The target is a DUF2188 domain-containing protein from Cupriavidus.

Target sequence: MPNVHVVPSGGKWKVEVERGTQDTPTYDSEDAAIVAATALARKLQGELLVHGADGAIRIRNSFGNDARDVRR

Starting nanobody, numbered sequentially along the chain: QVQLQESGGGLVQSGGSLRLSCAASRNIDDLNYFGWYRQAPGNQRELVASILNFDVTLYVDSVKGRFTISRDIAENTVYLQMNSLNPEDTAVYYCKGGRVVGGVFLSYWGKGTQVTVSS

The two are predicted to dock like this:
């Protein structure tokens, strides 16, 4: 399952892909990280998980089995 | 330069509904991020819901199932339908629009609209 995480890190935000082996990019704002992570999760048909400062998941959104892709 | 104007706030009883509007001064097709945020007194401004490219909608858990973000490109307007409101939803609500250009996120804020939910 290709999960894409947005994780706060030292005043910035990282976008991490569970199967990724490279250094993760960092972003200066949560919104910028969310935009990047959403595009990637959608492309991979995986799940987007946005973490809060306390480590809890604030947003969870699955892109698998998207009905729009079936109709296209 | 984009100007955003929120409307639709007000006083509502617990369990009630409101619809917020965010009208843009320019064609919103050029923007690839819209978000609704809220700020209660003494708190930081927090994301509530966002709508991105391909009409992808995201919600924080506390509003999921109660709030719906949508947009109408012909009207240059983004909406937040708020149902089953409770007093904890009381805040100033802000619209944010954004565009990613070359890895840089350019954003624009509205002035805010007050939502007050009485018990």
């Amino acid at each position: 399952m290709p999960n894409v995480h947005v994780v706060p890190s030292g005043g910035k935000w990282k976008v991490e892909v569970e199967r990724g082996t490279q250094d993760t990019p960092t972003y200066d704002s949560e919104d910028a990280a969310i935009v990047a992570a959403t595009a990637l999760a959608r492309k991979l048909q995986g799940e987007l998980l946005v973490h809060g400062a306390d480590g809890a998941i604030r947003i969870r959104n699955s892109f698998g089995n998207d009905a729009r892709d079936v109709r296209r | 330069q984009v100007q955003l104007q929120e409307s639709g706030g007000g006083l509502v009883q617990s369990g009630g509904s409101l619809r917020l509007s965010c009208a843009a001064s320019r064609n919103i097709d050029d923007l690839n991020y819209f978000g609704w945020y809220r700020q209660a007194p003494g708190n930081q401004r927090e994301l509530v819901a966002s709508i991105l490219n391909f009409d992808v909608t995201l919600y924080v858990d506390s509003v999921k199932g109660r709030f719906t973000i949508s947009r109408d490109i012909a009207e240059n307007t983004v909406y937040l339908q708020m149902n089953s409101l409770n007093p904890e939803d009381t805040a100033v609500y802000y619209c944010k629009g954004g565009r990613v250009v070359g890895g840089v996120f350019l954003s624009y804020w509205g002035k805010g609209t007050q939502v007050t939910v009485s018990s």

All structures and binding effects described here are predicted by computation, not measured in a laboratory.

The first design combines L52F and T57V in the nanobody's CDR2. L52 rests against the target's helical I34, V35 and T38, while T57 only grazes target N61. Predicted affinity decreases sharply, and the starting sequence remains the current lead. No reliable pose emerges. Phenylalanine may be too bulky against the helix, though the two changes cannot be separated here.

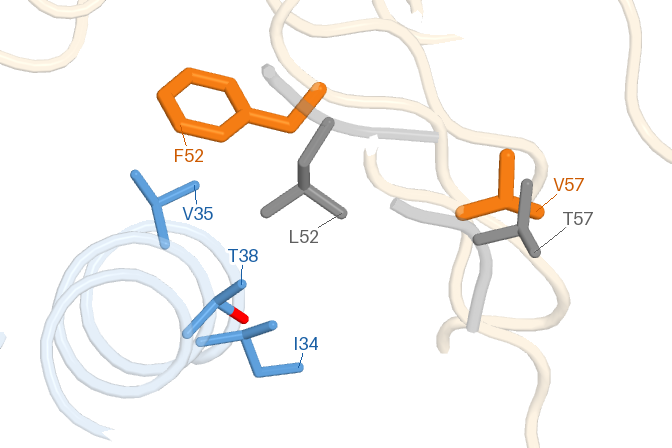
L52F and T57V near target I34, V35 and T38, with old side chains gray, new ones orange and target residues blue. Dashes in these pictures mark polar contacts in a single prediction; the discussion ignores those that don't recur across predictions.

The next design pairs L58D in CDR2 with F105R in CDR3. L58 contacts the target's strand residues L48, I59 and N61, and F105 lies on its helical D31, A32 and V35. The design is predicted to bind far worse. Its placement is uncertain, but both changes bring charge to largely nonpolar contacts, where shedding water is probably costly.

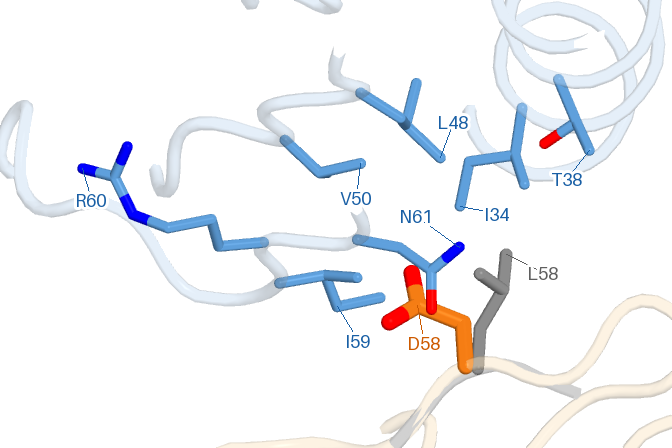
L58D, overlaid on the earlier pose, with target L48, I59 and N61.

L52Y alone replaces the leucine that meets target I34, V35 and T38. The predicted effect is strongly negative. No dependable pose results, and the likely reason is that an aromatic ring does not fit the space leucine occupies.

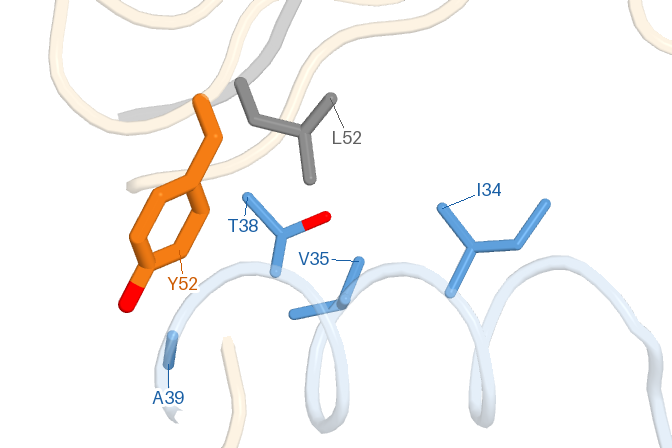
L52Y beside target I34, V35, T38 and A39.

Y33L in CDR1 comes with Y59R in CDR2. Y33 leans on target D31 and V35, whereas Y59 merely brushes target R58 and I59. This design is a poorer predicted binder. The model cannot place it with confidence. Losing the ring at 33 or adding positive charge near target R58 could each contribute.

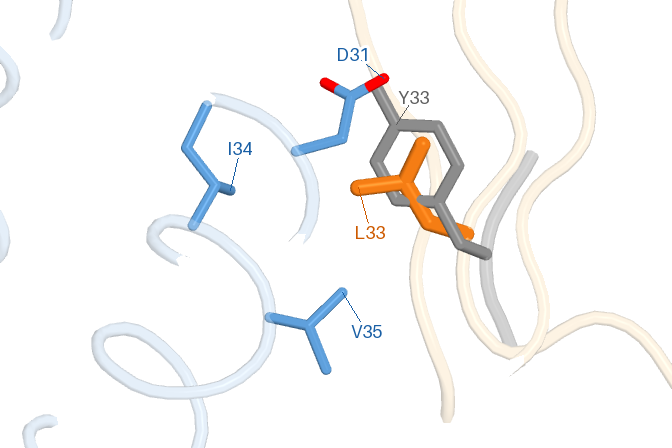
Y33L near target D31, I34 and V35.

F105W enlarges the CDR3 ring that covers target D31, A32 and V35. Predicted affinity increases, and this design becomes the current lead. Tryptophan keeps all three contacts and adds a hydrogen bond to target D31, as does the binder's S107. The indole probably suits this spot because it offers both a broad nonpolar face and an NH donor for the carboxylate.

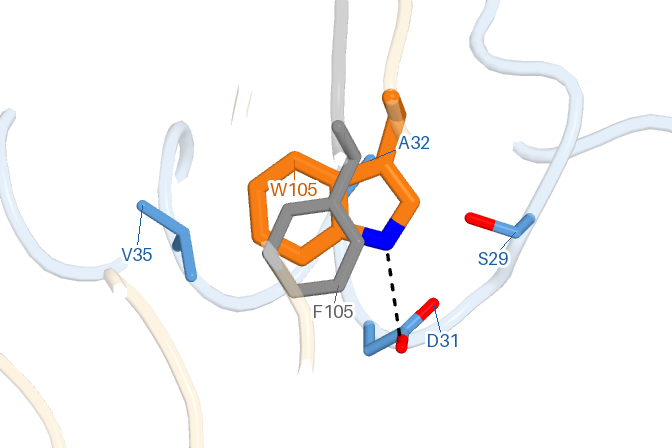
F105W with target S29, D31, A32 and V35.

V56L changes a CDR2 valine that, in the current lead, touches target R42 and F63. The design is less likely to bind, by the model. Leucine keeps F63 but trades R42 for T38, and the binder's L52 loses target I34. Leucine branches farther from the backbone than valine, which may fit this site less well.

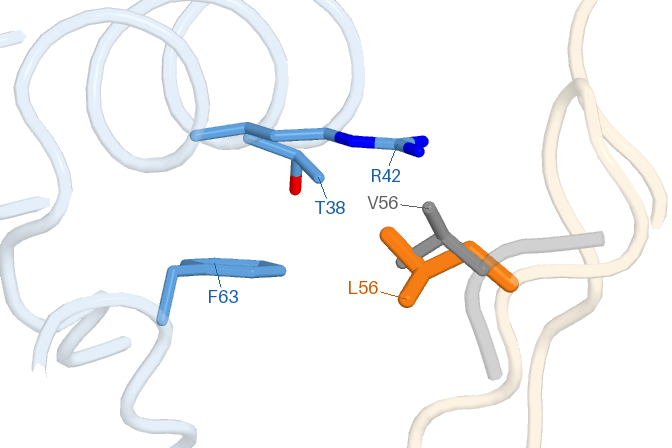
V56L among target T38, R42 and F63.

Y33L is now paired with Y59L, replacing the tyrosine on target D31 and V35 and the one skimming target R58 and I59. The predicted effect is negative. L33 retains both contacts and L59 just reaches I59, but the binder's W105 and S107 lose their hydrogen bonds to target D31, and its L52 loses target I34. Y33 may help organize the binder around D31, although neither change is tested alone.

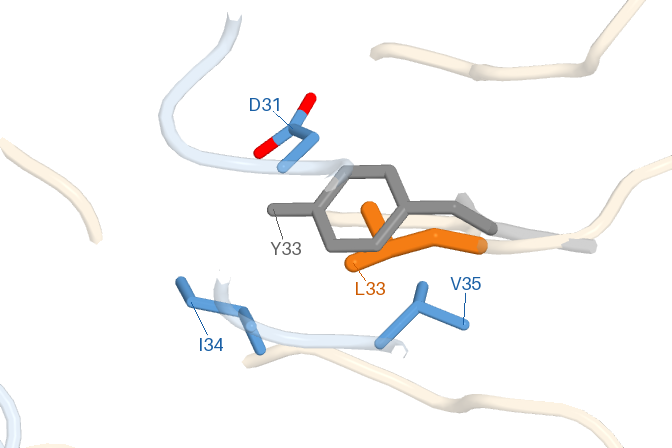
Y33L against target D31, I34 and V35.

N32D in CDR1 accompanies V56I. N32 has only a marginal contact with target V35, and V56 sits against target R42 and F63. The design is predicted to bind better and becomes the current lead. D32 stays peripheral, while I56 reaches target T38 as well as R42 and F63. The binder's framework D61 gains a backbone-to-backbone hydrogen bond with target R58, although its L52 loses target I34. Isoleucine plausibly adds surface while keeping valine's branching, but N32D may share the credit.

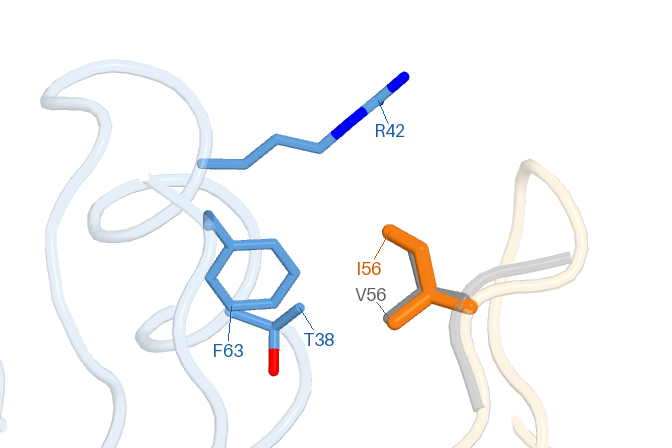
V56I among target T38, R42 and F63.

The following design makes I56V and L58R. I56 spans target T38, R42 and F63, and L58 lies on target L48, I59 and N61. Predicted affinity falls steeply, with no trustworthy pose. Since earlier leads tolerate valine at 56, the likelier cause is a long, charged arginine in a hydrophobic site.

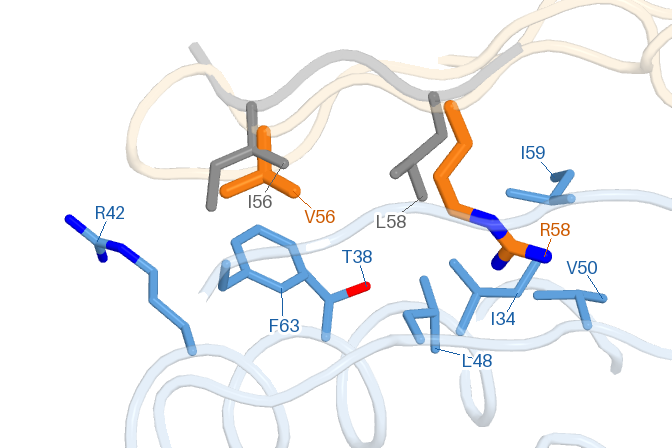
L58R and I56V, overlaid on the earlier pose, with target T38, R42, L48, I59 and F63.

L58A trims the side chain that engages target L48, I59 and N61. The result is a much poorer predicted binder. Alanine reaches only I59, and the binder's F54 loses target R42. A new hydrogen bond from the backbone of binder T57 to target N61 apparently cannot make up for the missing hydrophobic bulk.

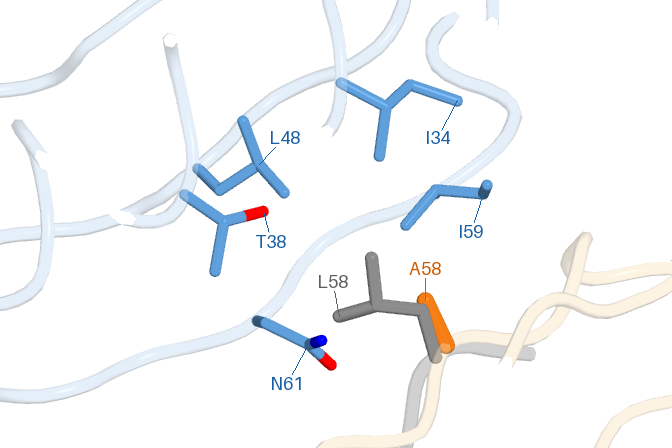
L58A near target L48, I59 and N61.

L58W and Y59I together alter the leucine on target L48, I59 and N61 and its neighbour, which lightly touches target R58 and I59. The design is predicted to bind much worse. It has no well-defined pose. Tryptophan may overfill the site, though Y59I could also matter.

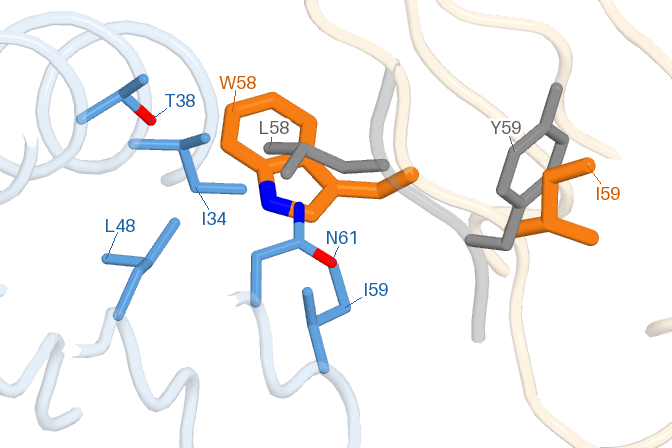
L58W and Y59I near target L48, I59 and N61.

L58V shortens the same leucine, on target L48, I59 and N61, by one carbon. The predicted effect is large and negative. Valine keeps L48 and I59 but misses N61, and a new hydrogen bond from binder W105 to target S29 does not compensate. Being hydrophobic seems insufficient here without leucine's reach.

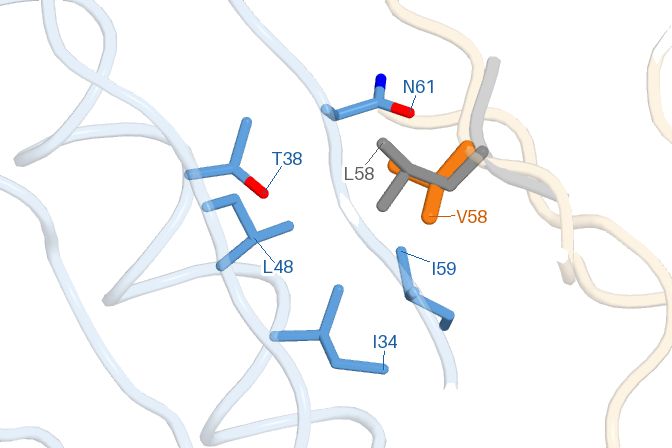
L58V near target L48, I59 and N61.

Y33K joins L58W, changing both the ring on target D31 and V35 and the leucine on target L48, I59 and N61. By the model, this design is far less likely to bind, and its orientation is unresolved. Lysine could in principle pair with D31, but any benefit is probably outweighed by the lost ring or the oversized tryptophan.

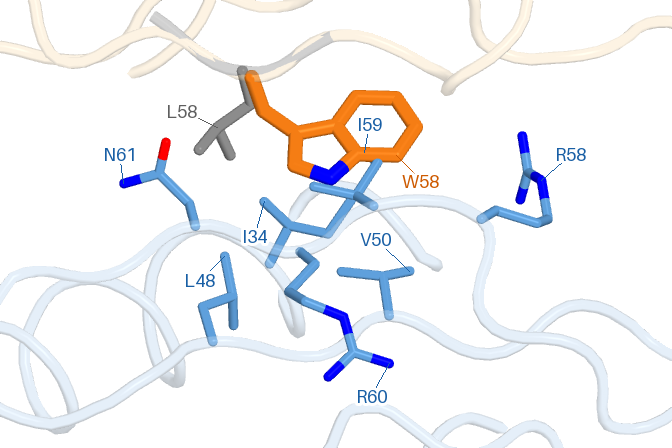
L58W, overlaid on the earlier pose, with target L48, V50, I59 and N61.

L58I and Y59F are chemically conservative changes to the leucine contacting target L48, I59 and N61 and the tyrosine grazing target R58 and I59. Predicted affinity decreases greatly. I58, like valine, holds L48 and I59 but not N61. F59 makes only faint contacts, and the binder's F54 loses target R42. The resemblance to L58V suggests that branching next to the backbone fits poorly at 58, although Y59F may contribute.

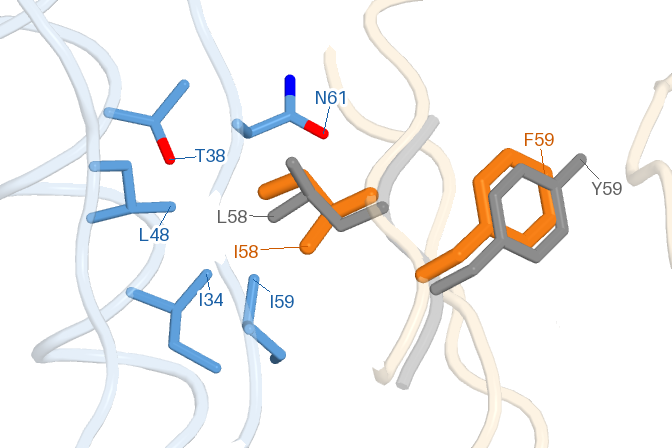
L58I and Y59F near target L48, I59 and N61.

F34M in CDR1 and N53R in CDR2 change two residues with no persistent target contact. The predicted effect is positive, and this design becomes the current lead. Neither new residue touches the target steadily, and the binder's F54 loses target R42, so the contacts do not explain the gain. An indirect effect on loop shape is possible.

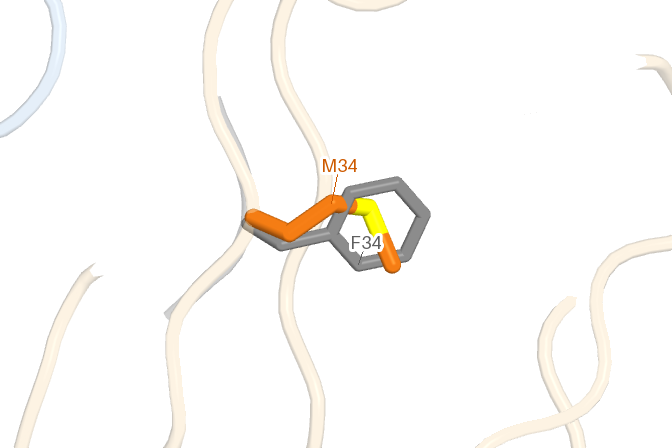
F34M, with no target residue close enough to be drawn.

L52F is then made alone, at a leucine that now touches target V35 and T38. The design is predicted to bind far worse and is not kept. No reliable pose is found, which, as with L52Y, suggests too little room for a ring against the helix.

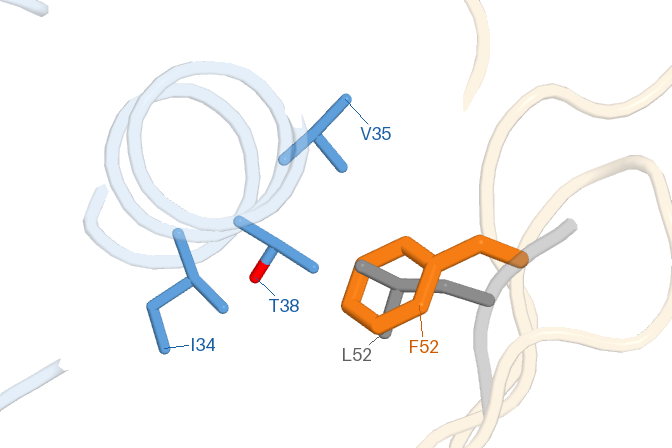
L52F beside target I34, V35 and T38.

The best design overall carries N32D, F34M, N53R, V56I and F105W. It is predicted to bind far better than the starting nanobody, with moderate confidence in its modelled interface.

Final sequence: QVQLQESGGGLVQSGGSLRLSCAASRNIDDLDYMGWYRQAPGNQRELVASILRFDITLYVDSVKGRFTISRDIAENTVYLQMNSLNPEDTAVYYCKGGRVVGGVWLSYWGKGTQVTVSS

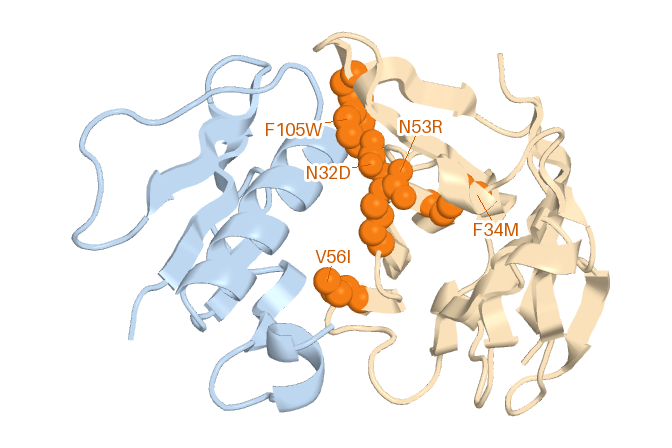
The final complex, with the target pale blue, the binder pale orange and side chains that differ from the start as orange spheres.

Against this target, the predictions favor closely fitted aliphatic side chains in CDR2. Binder position 58 needs leucine to span target L48, I59 and N61, and 52 needs a compact residue such as leucine against target V35 and T38. At 56, facing target T38, R42 and F63, valine is preferred to leucine, and isoleucine appears in the best design, though its benefit is not isolated.

Around target D31 and V35, the predictions favor aromatic rings and polar partners for the aspartate: tryptophan at binder 105, probably tyrosine at 33, and the unchanged K96 with its salt bridge to D31. The binder's framework completes the modelled interface along the target's strand, with V60 on I59, and D61 and K64 hydrogen bonding to the backbone of R58 and R60, respectively. The changes to avoid are rings at 52 and smaller side chains at 58. Isoleucine, tryptophan and charged residues at 58 are also disfavored, although each is tested only alongside another change.